# Shaping a nanobody against a transposase DDE domain-containing protein

The target is a Transposase IS204/IS1001/IS1096/IS1165 DDE domain-containing protein from Gammaproteobacteria, and the sequence used here may be only one domain of it.

Target sequence: MNGTMTSDQAIACLNLALERNKQLFSDAYHLSHAALDLLDQPNMDAEKFTQYQRKRRQADLKYLEAIEHLRLIMAEYPVHLFSAQNSIHEPQGCRIDRSGKHA

The binder is a 121-residue nanobody with this starting sequence: QWQLVESGGGLVQAGGSLRLSCTASGFTSGAIFLGWYRQTAGNEREWVALIRRNGGTVYADSVKGRFTISRDNAKNTVYLQMNSLKPEDTAVYYCTAELANPRTLMMTDYWGQGTPVTVSS

The predicted pose of the binder on its target:
């Protein structure tokens, strides 16, 4: 069996990983937005500020997850594939898993 | 480079007053909030007072009614007026500013170097 992916398989796997990475960054953005909404409440007090701090940490951790996932994608795929990517259906056998946890 | 520089700390007797100042390099209009934390030896920094972008203020219960935070945008300066000081207020006081990246909304905290305040009994 050939141990090398075809260009079409590699592009498809890259597209799937990039879609998961986009979702991770979107999740981080929405958590940050929710944290800012907590901070903007009209009757802010110490308890509400603590809720803000918790949500902010949740957002920070999600962002770090998204950054690390992107780093793994960039380490796994040659740079030239990023300019050639196309939207295609989910391929089989991608090295980076579709869950977004390990990319 | 964003910088925060505190001043106004020192030694004061219980019941006295101090005014802390924090001058910021060019970002008071962009900060989500500006404020003050304090730290005693062996403890984590604790929140003291914050002033939000909308002008709303919030205070820790331990300082409410005694401390007042304000800002002067023309001078890029935030102030903490500390009245009726108690020995328990002894700490290093840190100015902080929080900014959000407008594209990602990720938040960054900036800190001053700290200004020590000692309240003698």
């Amino acid at each position: 069996m050939n141990g090398t992916m075809t260009s079409d398989q590699a592009i498809a796997c890259l597209n799937l990983a990039l879609e998961r990475n986009k979702q991770l960054f979107s999740d981080a953005y929405h958590l940050s937005h929710a944290a800012l909404d907590l901070l903007d409440q009209p009757n802010m007090d110490a308890e509400k500020f603590t809720q803000y701090q918790r949500k902010r940490r949740q957002a920070d951790l999600k962002y770090l997850e998204a950054i690390e996932h992107l780093r793994l994608i960039m380490a796994e795929y040659p740079v030239h594939l990023f300019s050639a990517q196309n939207s295609i259906h989910e391929p089989q056998g991608c090295r980076i898993d579709r869950s977004g946890k390990h990319a | 480079q964003w910088q925060l520089v505190e001043s106004g700390g020192g030694l004061v007797q219980a019941g006295g007053s101090l005014r802390l100042s924090c001058t910021a390099s060019g970002f008071t209009s962009g900060a989500i909030f500006l404020g003050w934390y304090r730290q005693t030896a062996g403890n984590e920094r604790e929140w003291v007072a914050l002033i939000r972008r909308n002008g709303g203020t919030v205070y820790a219960d331990s300082v409410k009614g005694r401390f007042t935070i304000s800002r002067d945008n023309a001078k890029n300066t935030v102030y903490l007026q500390m009245n009726s000081l108690k020995p328990e207020d002894t700490a290093v006081y840190y100015c902080t500013a929080e900014l959000a990246n407008p594209r990602t909304l990720m938040m960054t905290d900036y800190w001053g170097q700290g200004t020590p305040v000692t309240v003698s009994s």

The site on the target comprises two helical stretches, Tyr29 to Asp40 and Ala46 to Tyr63, and the loop between them, which carries Met44 and Asp45. Residues are numbered sequentially along each chain, without an antibody numbering scheme. All structures and binding effects here are computed rather than measured, and they may be mistaken.

Each design is made from the running best, initially the starting nanobody, and compared with it.

## The helical faces and the connecting loop

Design 1 combines Leu50Tyr in the binder's CDR2 with Leu105Phe in CDR3, and is predicted to be strongly deleterious. In the starting complex, Leu50 rests against target Phe49, while Leu105 nestles among target Tyr29, His33 and Leu36 and hydrogen bonds through its backbone to Ser32. The mutant cannot be placed reliably on the target. One or both aromatic rings may be too bulky, but their effects cannot be separated.

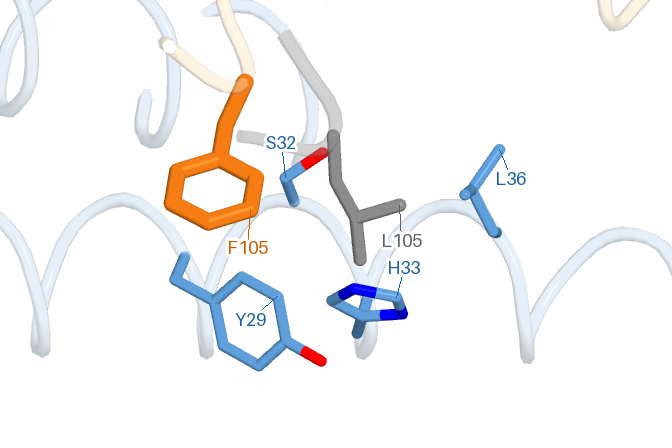
Leu105Phe near target Tyr29, Ser32, His33 and Leu36, with the old side chain in gray, the new one in orange and target residues in blue. Dashes in these pictures mark polar contacts in a single prediction; some don't hold up in repeat predictions, and the text doesn't count them.

Design 2 makes the single CDR3 mutation Thr108Ile, a predicted loss. Thr108 only grazes target Arg56, yet the mutant has no dependable modelled position on the target. So slight a contact does not explain the result, and an effect on the shape of CDR3 is one possibility.

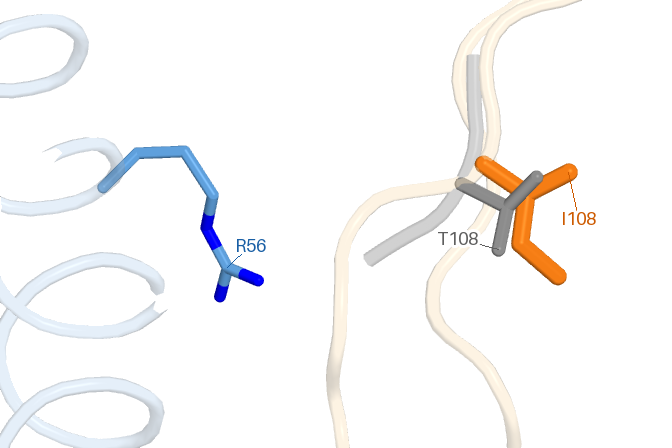
Thr108Ile beside target Arg56.

Design 3 pairs Phe33Glu in CDR1 with Leu50Asp, and the predicted effect is neutral. Phe33 lies against target Leu39, Phe49 and Tyr52, all of which Glu33 hardly reaches, while Asp50 keeps the contact with Phe49. Binder Val58 also reaches Phe49, and binder Ile32 loses target Leu36. Large hydrophobic side chains therefore seem dispensable at the two mutated positions. The starting nanobody remains the running best.

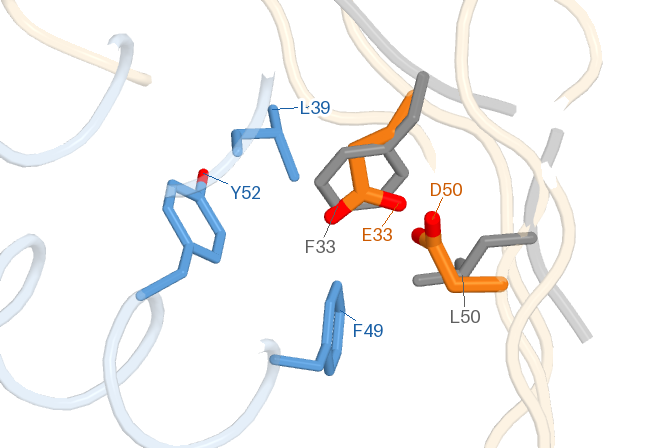
Phe33Glu and Leu50Asp with target Leu39, Phe49 and Tyr52.

Design 4 introduces Met107Ile in CDR3 and is predicted to be beneficial. Both side chains meet target Tyr52 and Arg56, and the backbone hydrogen bond to Arg56 persists, but isoleucine trades a contact with target Ser32 for one with Leu36. Binder Met106 also gains target Ala59. A branched, less flexible side chain plausibly fits this hydrophobic spot better. This design becomes the running best.

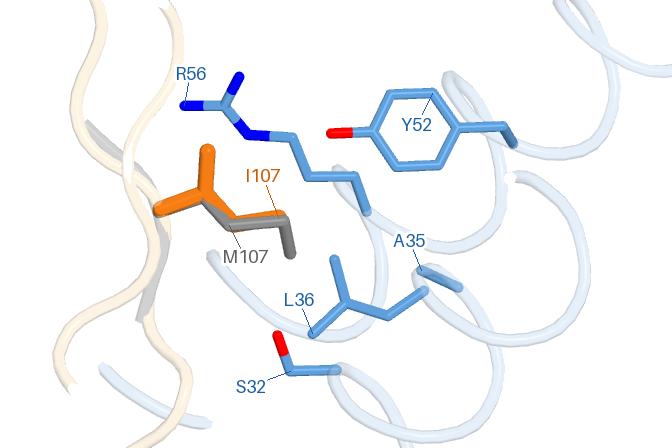
Met107Ile among target Ser32, Ala35, Leu36, Tyr52 and Arg56.

Design 5 adds Arg52Thr in CDR2 and Met106Val in CDR3, for a predicted gain. Binder Arg52 hydrogen bonds to the backbone of target Leu39 and Gln41 and leans on Met44, whereas Thr52 only brushes Leu39 and Met44. Val106 keeps target Tyr63 but gives up Ala59 and Asp60, and binder Tyr37 loses a hydrogen bond to target Gln53.

In exchange, binder Arg53 forms a salt bridge with target Asp40, binder Asn54 hydrogen bonds to that residue's backbone, and binder Val58 reaches target Ala46. Removing the long arginine may let its neighbors settle against the helix end, although neither mutation is tested alone. Both are carried forward.

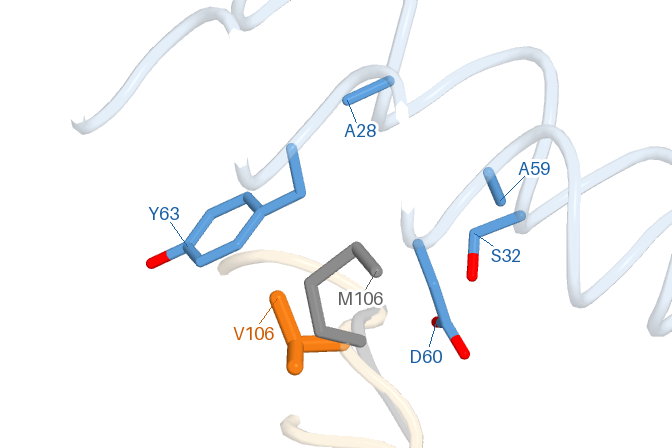
Met106Val with target Ala28, Ser32, Ala59, Asp60 and Tyr63.

## CDR3 between target Tyr29 and Arg56

Design 6 makes Ala100Met and Leu105Phe, and the predicted effect is strongly negative. Ala100 scarcely meets target Leu36, whereas Met100 presses against both Ser32 and Leu36. Phe105 retains target Tyr29 and the backbone hydrogen bond to Ser32 but loses His33 and Leu36. Binder Ile107 also parts from target Tyr52, and binder Val58 from target Ala46. The larger side chains may crowd CDR3 out of its close fit.

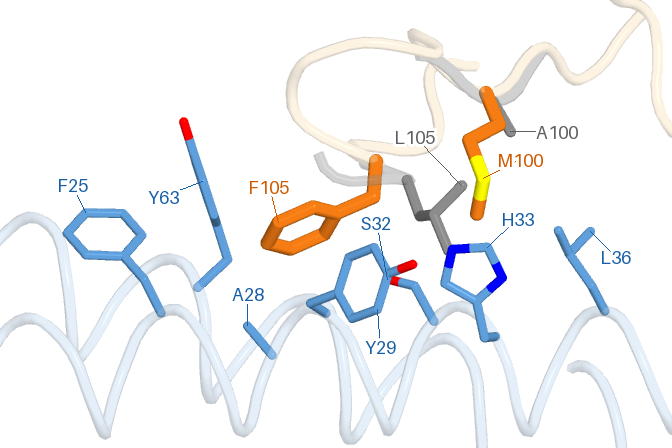
Ala100Met and Leu105Phe among target residues including Tyr29, Ser32, His33 and Leu36.

Design 7, with Ile107Met and Thr108Ile, is predicted to be deleterious. Met107 touches target Ser32 and Leu36 as well as Tyr52 and Arg56, binder Leu105 adds a contact with Ser32, and position 108 still only skims Arg56. These contacts do not explain the loss, but it agrees with the single mutations, which favor isoleucine at 107 and threonine at 108.

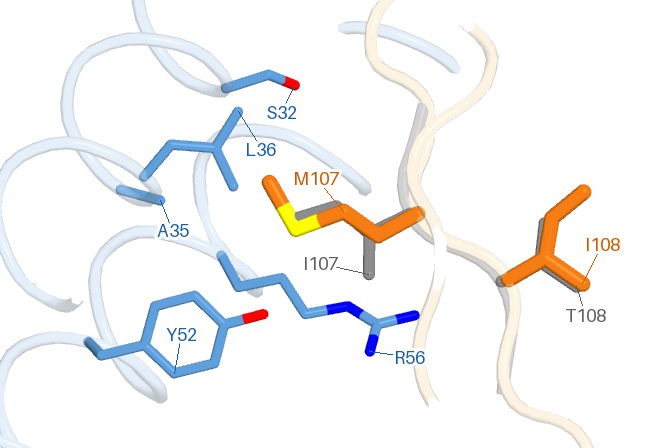
Ile107Met and Thr108Ile with target Ser32, Ala35, Leu36, Tyr52 and Arg56.

Design 8 joins Leu105Phe to Asp109Trp and gives a large predicted loss. Binder Asp109 forms a salt bridge with target Arg56, which tryptophan cannot reproduce, and no reliable complex emerges for the mutant. All three designs containing Phe105 fare very poorly, which casts suspicion on it, although each carries a second mutation.

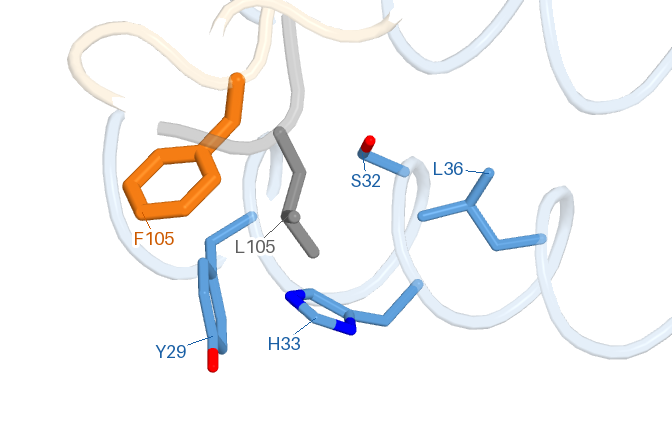
Leu105Phe beside target Tyr29, Ser32, His33 and Leu36.

Design 9 carries Glu98Lys and Ile107Leu, and is predicted to be strongly deleterious. Glu98 hydrogen bonds to target Tyr52 and forms a salt bridge with Arg56, whereas Lys98 finds no lasting partner. Leu107 keeps its side-chain contact with Arg56 but loses Tyr52 and the backbone hydrogen bond. The salt bridge from binder Asp109 also disappears, and binder Leu105 now touches target Ser32 without hydrogen bonding to it. Placing a positive charge near Arg56 probably unsettles this network, though Leu107 may contribute.

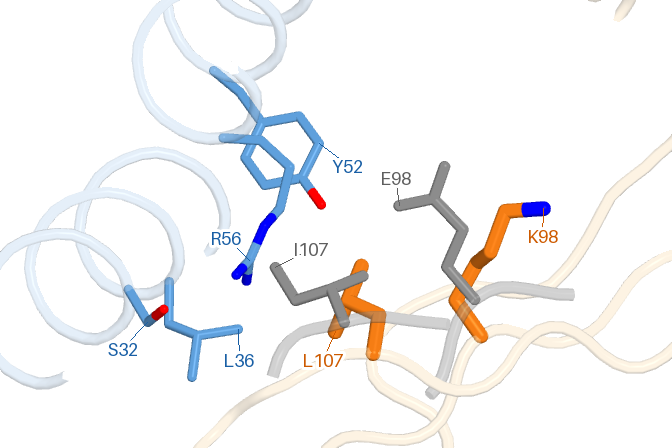
Glu98Lys and Ile107Leu with target Ser32, Leu36, Tyr52 and Arg56.

## The target Phe49 patch and the tip of CDR3

Design 10 combines Phe33Leu with Ala100Val, and the predicted effect is positive. Leu33 holds on to target Phe49 but lacks the ring's contacts with Leu39 and Tyr52. Val100, like alanine, makes only glancing contact with target Leu36. The contacts offer no clear reason for the gain, which might arise from packing within the binder. Both mutations join the running best.

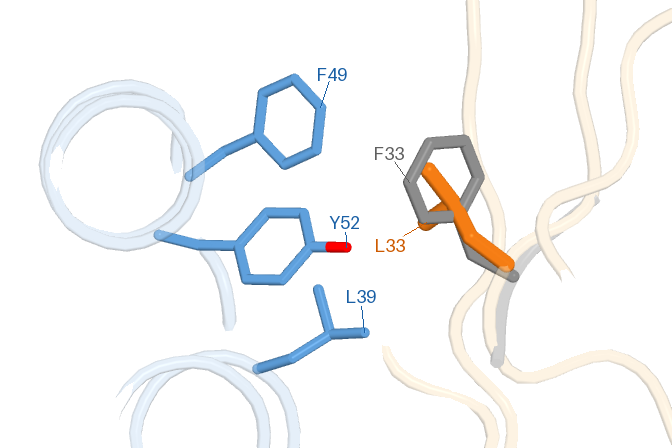
Phe33Leu facing target Leu39, Phe49 and Tyr52.

Design 11 makes Leu50Tyr and Thr104Ile, a large predicted loss. Tyr50 still meets target Phe49, as binder Val58 now does too, and position 104 exchanges a faint contact with target Tyr29 for a firmer one with Tyr63. However, binder Thr52 loses target Met44, binder Asn54 loses its hydrogen bond to target Asp40, and binder Ile107 loses target Tyr52. Making room for the tyrosine may displace CDR2, but Ile104 could share responsibility.

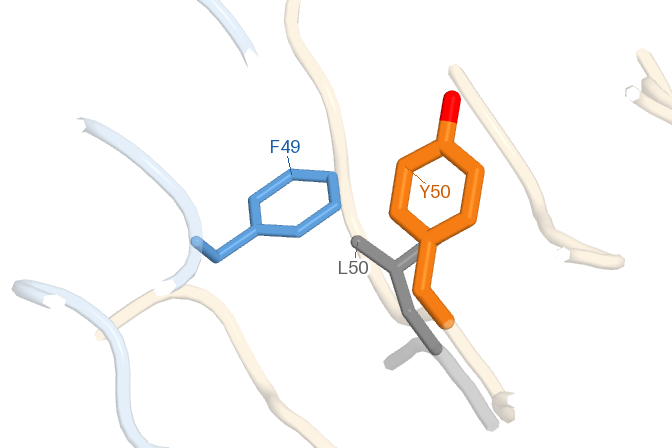
Leu50Tyr next to target Phe49.

Design 12, Arg103Ser in CDR3, is predicted to be neutral. Either residue only brushes target Tyr29, so the arginine's length and charge appear to add little. The running best keeps Arg103.

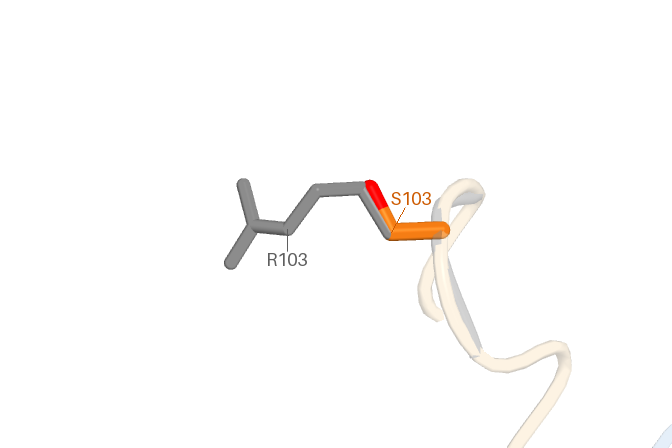
Arg103Ser, with no target residue near enough to be drawn.

Design 13 pairs Val106Phe with Ile107Thr, and the predicted effect is negative. Phe106 extends beyond target Tyr63 to Asp60 and Leu64, while binder Thr104 and Leu105 gain contacts with target Tyr63 and Ser32, respectively. Thr107 still touches target Arg56 but shifts its hydrogen bonding to Asp60 and leaves Leu36 and Tyr52. The new contacts may not repay the lost hydrophobic packing, or the ring at 106 may itself fit poorly.

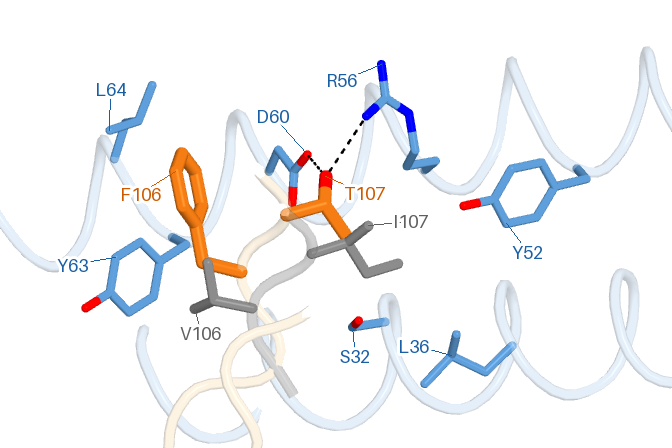
Val106Phe and Ile107Thr among target residues including Leu36, Tyr52, Arg56, Asp60, Tyr63 and Leu64.

## Around target Asp40, Met44 and Arg56

Design 14 introduces Arg53Lys and Asp109Gly, and is predicted to be deleterious. Lys53 does not sustain the arginine's salt bridge with target Asp40, despite having the same charge, and Gly109 has no side chain to pair with target Arg56. Binder Asn54 loses its hydrogen bond to Asp40, and binder Thr52 slips off target Leu39. Either missing salt bridge could account for the result.

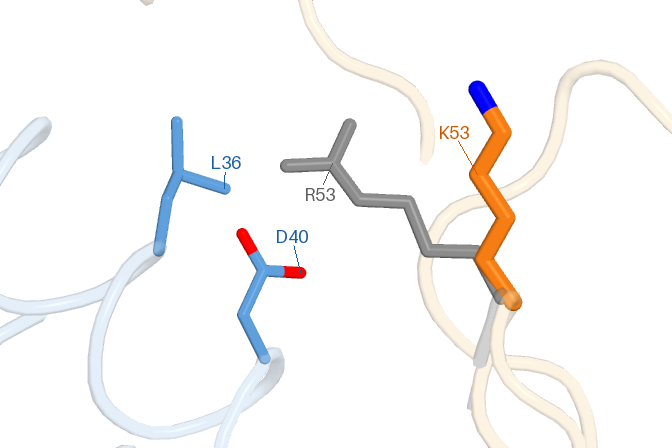
Arg53Lys near target Leu36 and Asp40.

Design 15 combines Leu50Tyr and Glu98Met, for a predicted loss. Met98 lies against target Tyr52 but replaces neither the hydrogen bond to it nor the salt bridge with Arg56. Tyr50 stays on target Phe49, while binder Thr52 loses target Leu39 and Met44. Both lost charge pairing and added bulk at 50 are plausible causes.

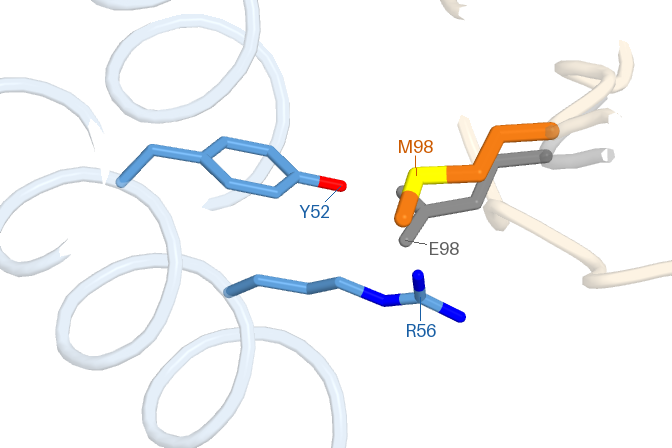
Glu98Met with target Tyr52 and Arg56.

Design 16 makes Ile32Tyr in CDR1 and Asn54Arg in CDR2, with essentially no predicted change. Tyr32 keeps target Leu36 but loses Leu39, as does binder Thr52. Arg54 replaces a hydrogen bond to the backbone of target Asp40 with a salt bridge to its side chain. Binder Glu98 and Val100 settle against target Tyr52 and Leu36, respectively. Gains and losses may cancel, and neither mutation is kept.

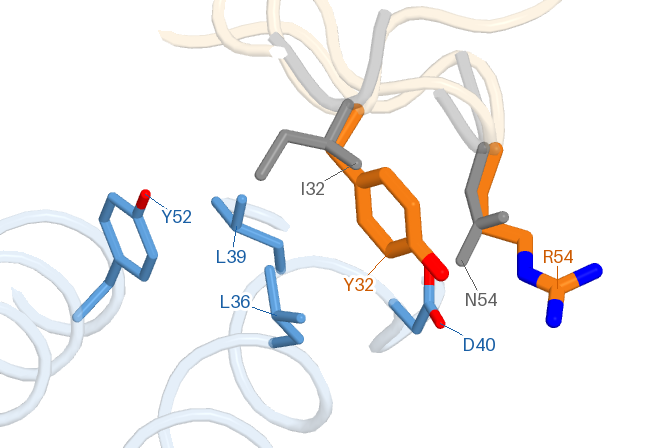
Ile32Tyr and Asn54Arg with target Leu36, Leu39, Asp40 and Tyr52.

Design 17 pairs Gly56Met in CDR2 with Thr108Asp, and the predicted effect is strongly negative. Gly56 grazes target Met44, and Met56 adds only light touches on Gln41 and Asn43. Asp108, like threonine, hardly engages target Arg56. Binder Glu98, Val100 and Thr104 gain packing contacts, but Leu105 loses target His33 and its hydrogen bond to Ser32. Since neither mutated residue makes a firm contact, the cost may come through loop shape.

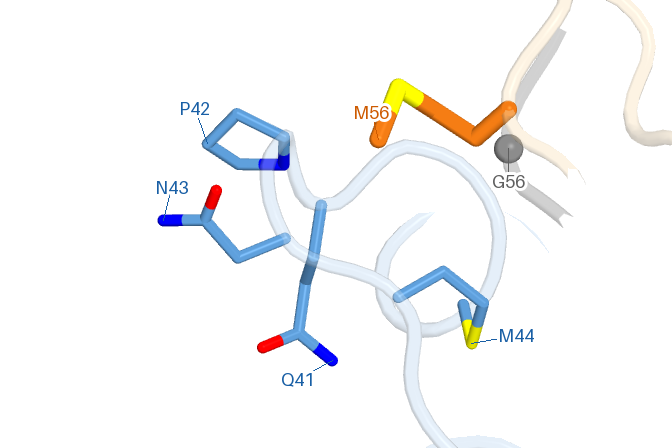
Gly56Met beside target Gln41, Pro42, Asn43 and Met44.

## The interface as a whole

The best design overall is design 10, which carries Phe33Leu, Arg52Thr, Ala100Val, Met106Val and Met107Ile and shows a large predicted gain over the start. Its interface is modelled with confidence.

Final sequence: QWQLVESGGGLVQAGGSLRLSCTASGFTSGAILLGWYRQTAGNEREWVALITRNGGTVYADSVKGRFTISRDNAKNTVYLQMNSLKPEDTAVYYCTAELVNPRTLVITDYWGQGTPVTVSS

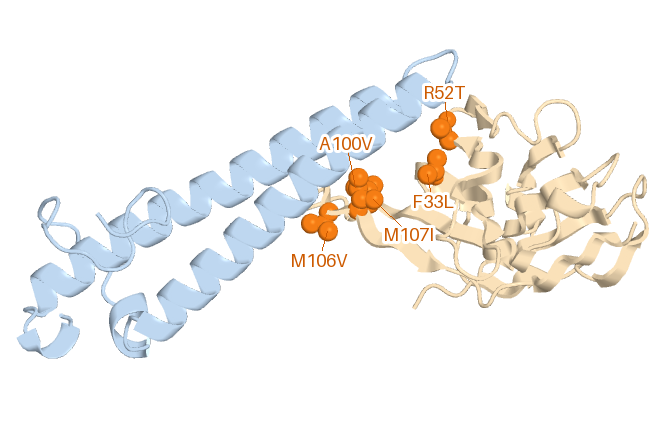
The whole final complex, with the target in pale blue, the binder in pale orange and side chains that differ from the start as orange spheres.

The predictions favor a CDR3 that lays compact aliphatic side chains along the helices: leucine at 105 against target Tyr29, His33 and Leu36, valine at 106 against Tyr63, and isoleucine at 107 against Leu36, Tyr52 and Arg56. Of these preferences, only isoleucine over methionine at 107 is isolated by a single mutation. They also favor acidic residues at binder positions 98 and 109, both paired with target Arg56.

In CDR2, the favored arrangement is a small threonine at 52 beside target Leu39 and Met44, with binder Arg53 and Asn54 engaging target Asp40 and binder Val58 covering the connecting loop. Binder Ile32 meets target Leu36 and Leu39, while binder Leu33, Leu50 and framework Trp47 surround target Phe49. Binder position 103 appears tolerant, and 33 and 50 accept acidic residues together.

The predictions disfavor designs with an aromatic ring at binder position 50 or 105, threonine at 107, or no acid at 98 or 109, although each of these occurs alongside another mutation. They also favor leaving Thr108 in place, despite its slight contact. On this surface, modestly sized side chains and intact charge pairs tend to be predicted to bind better than added bulk.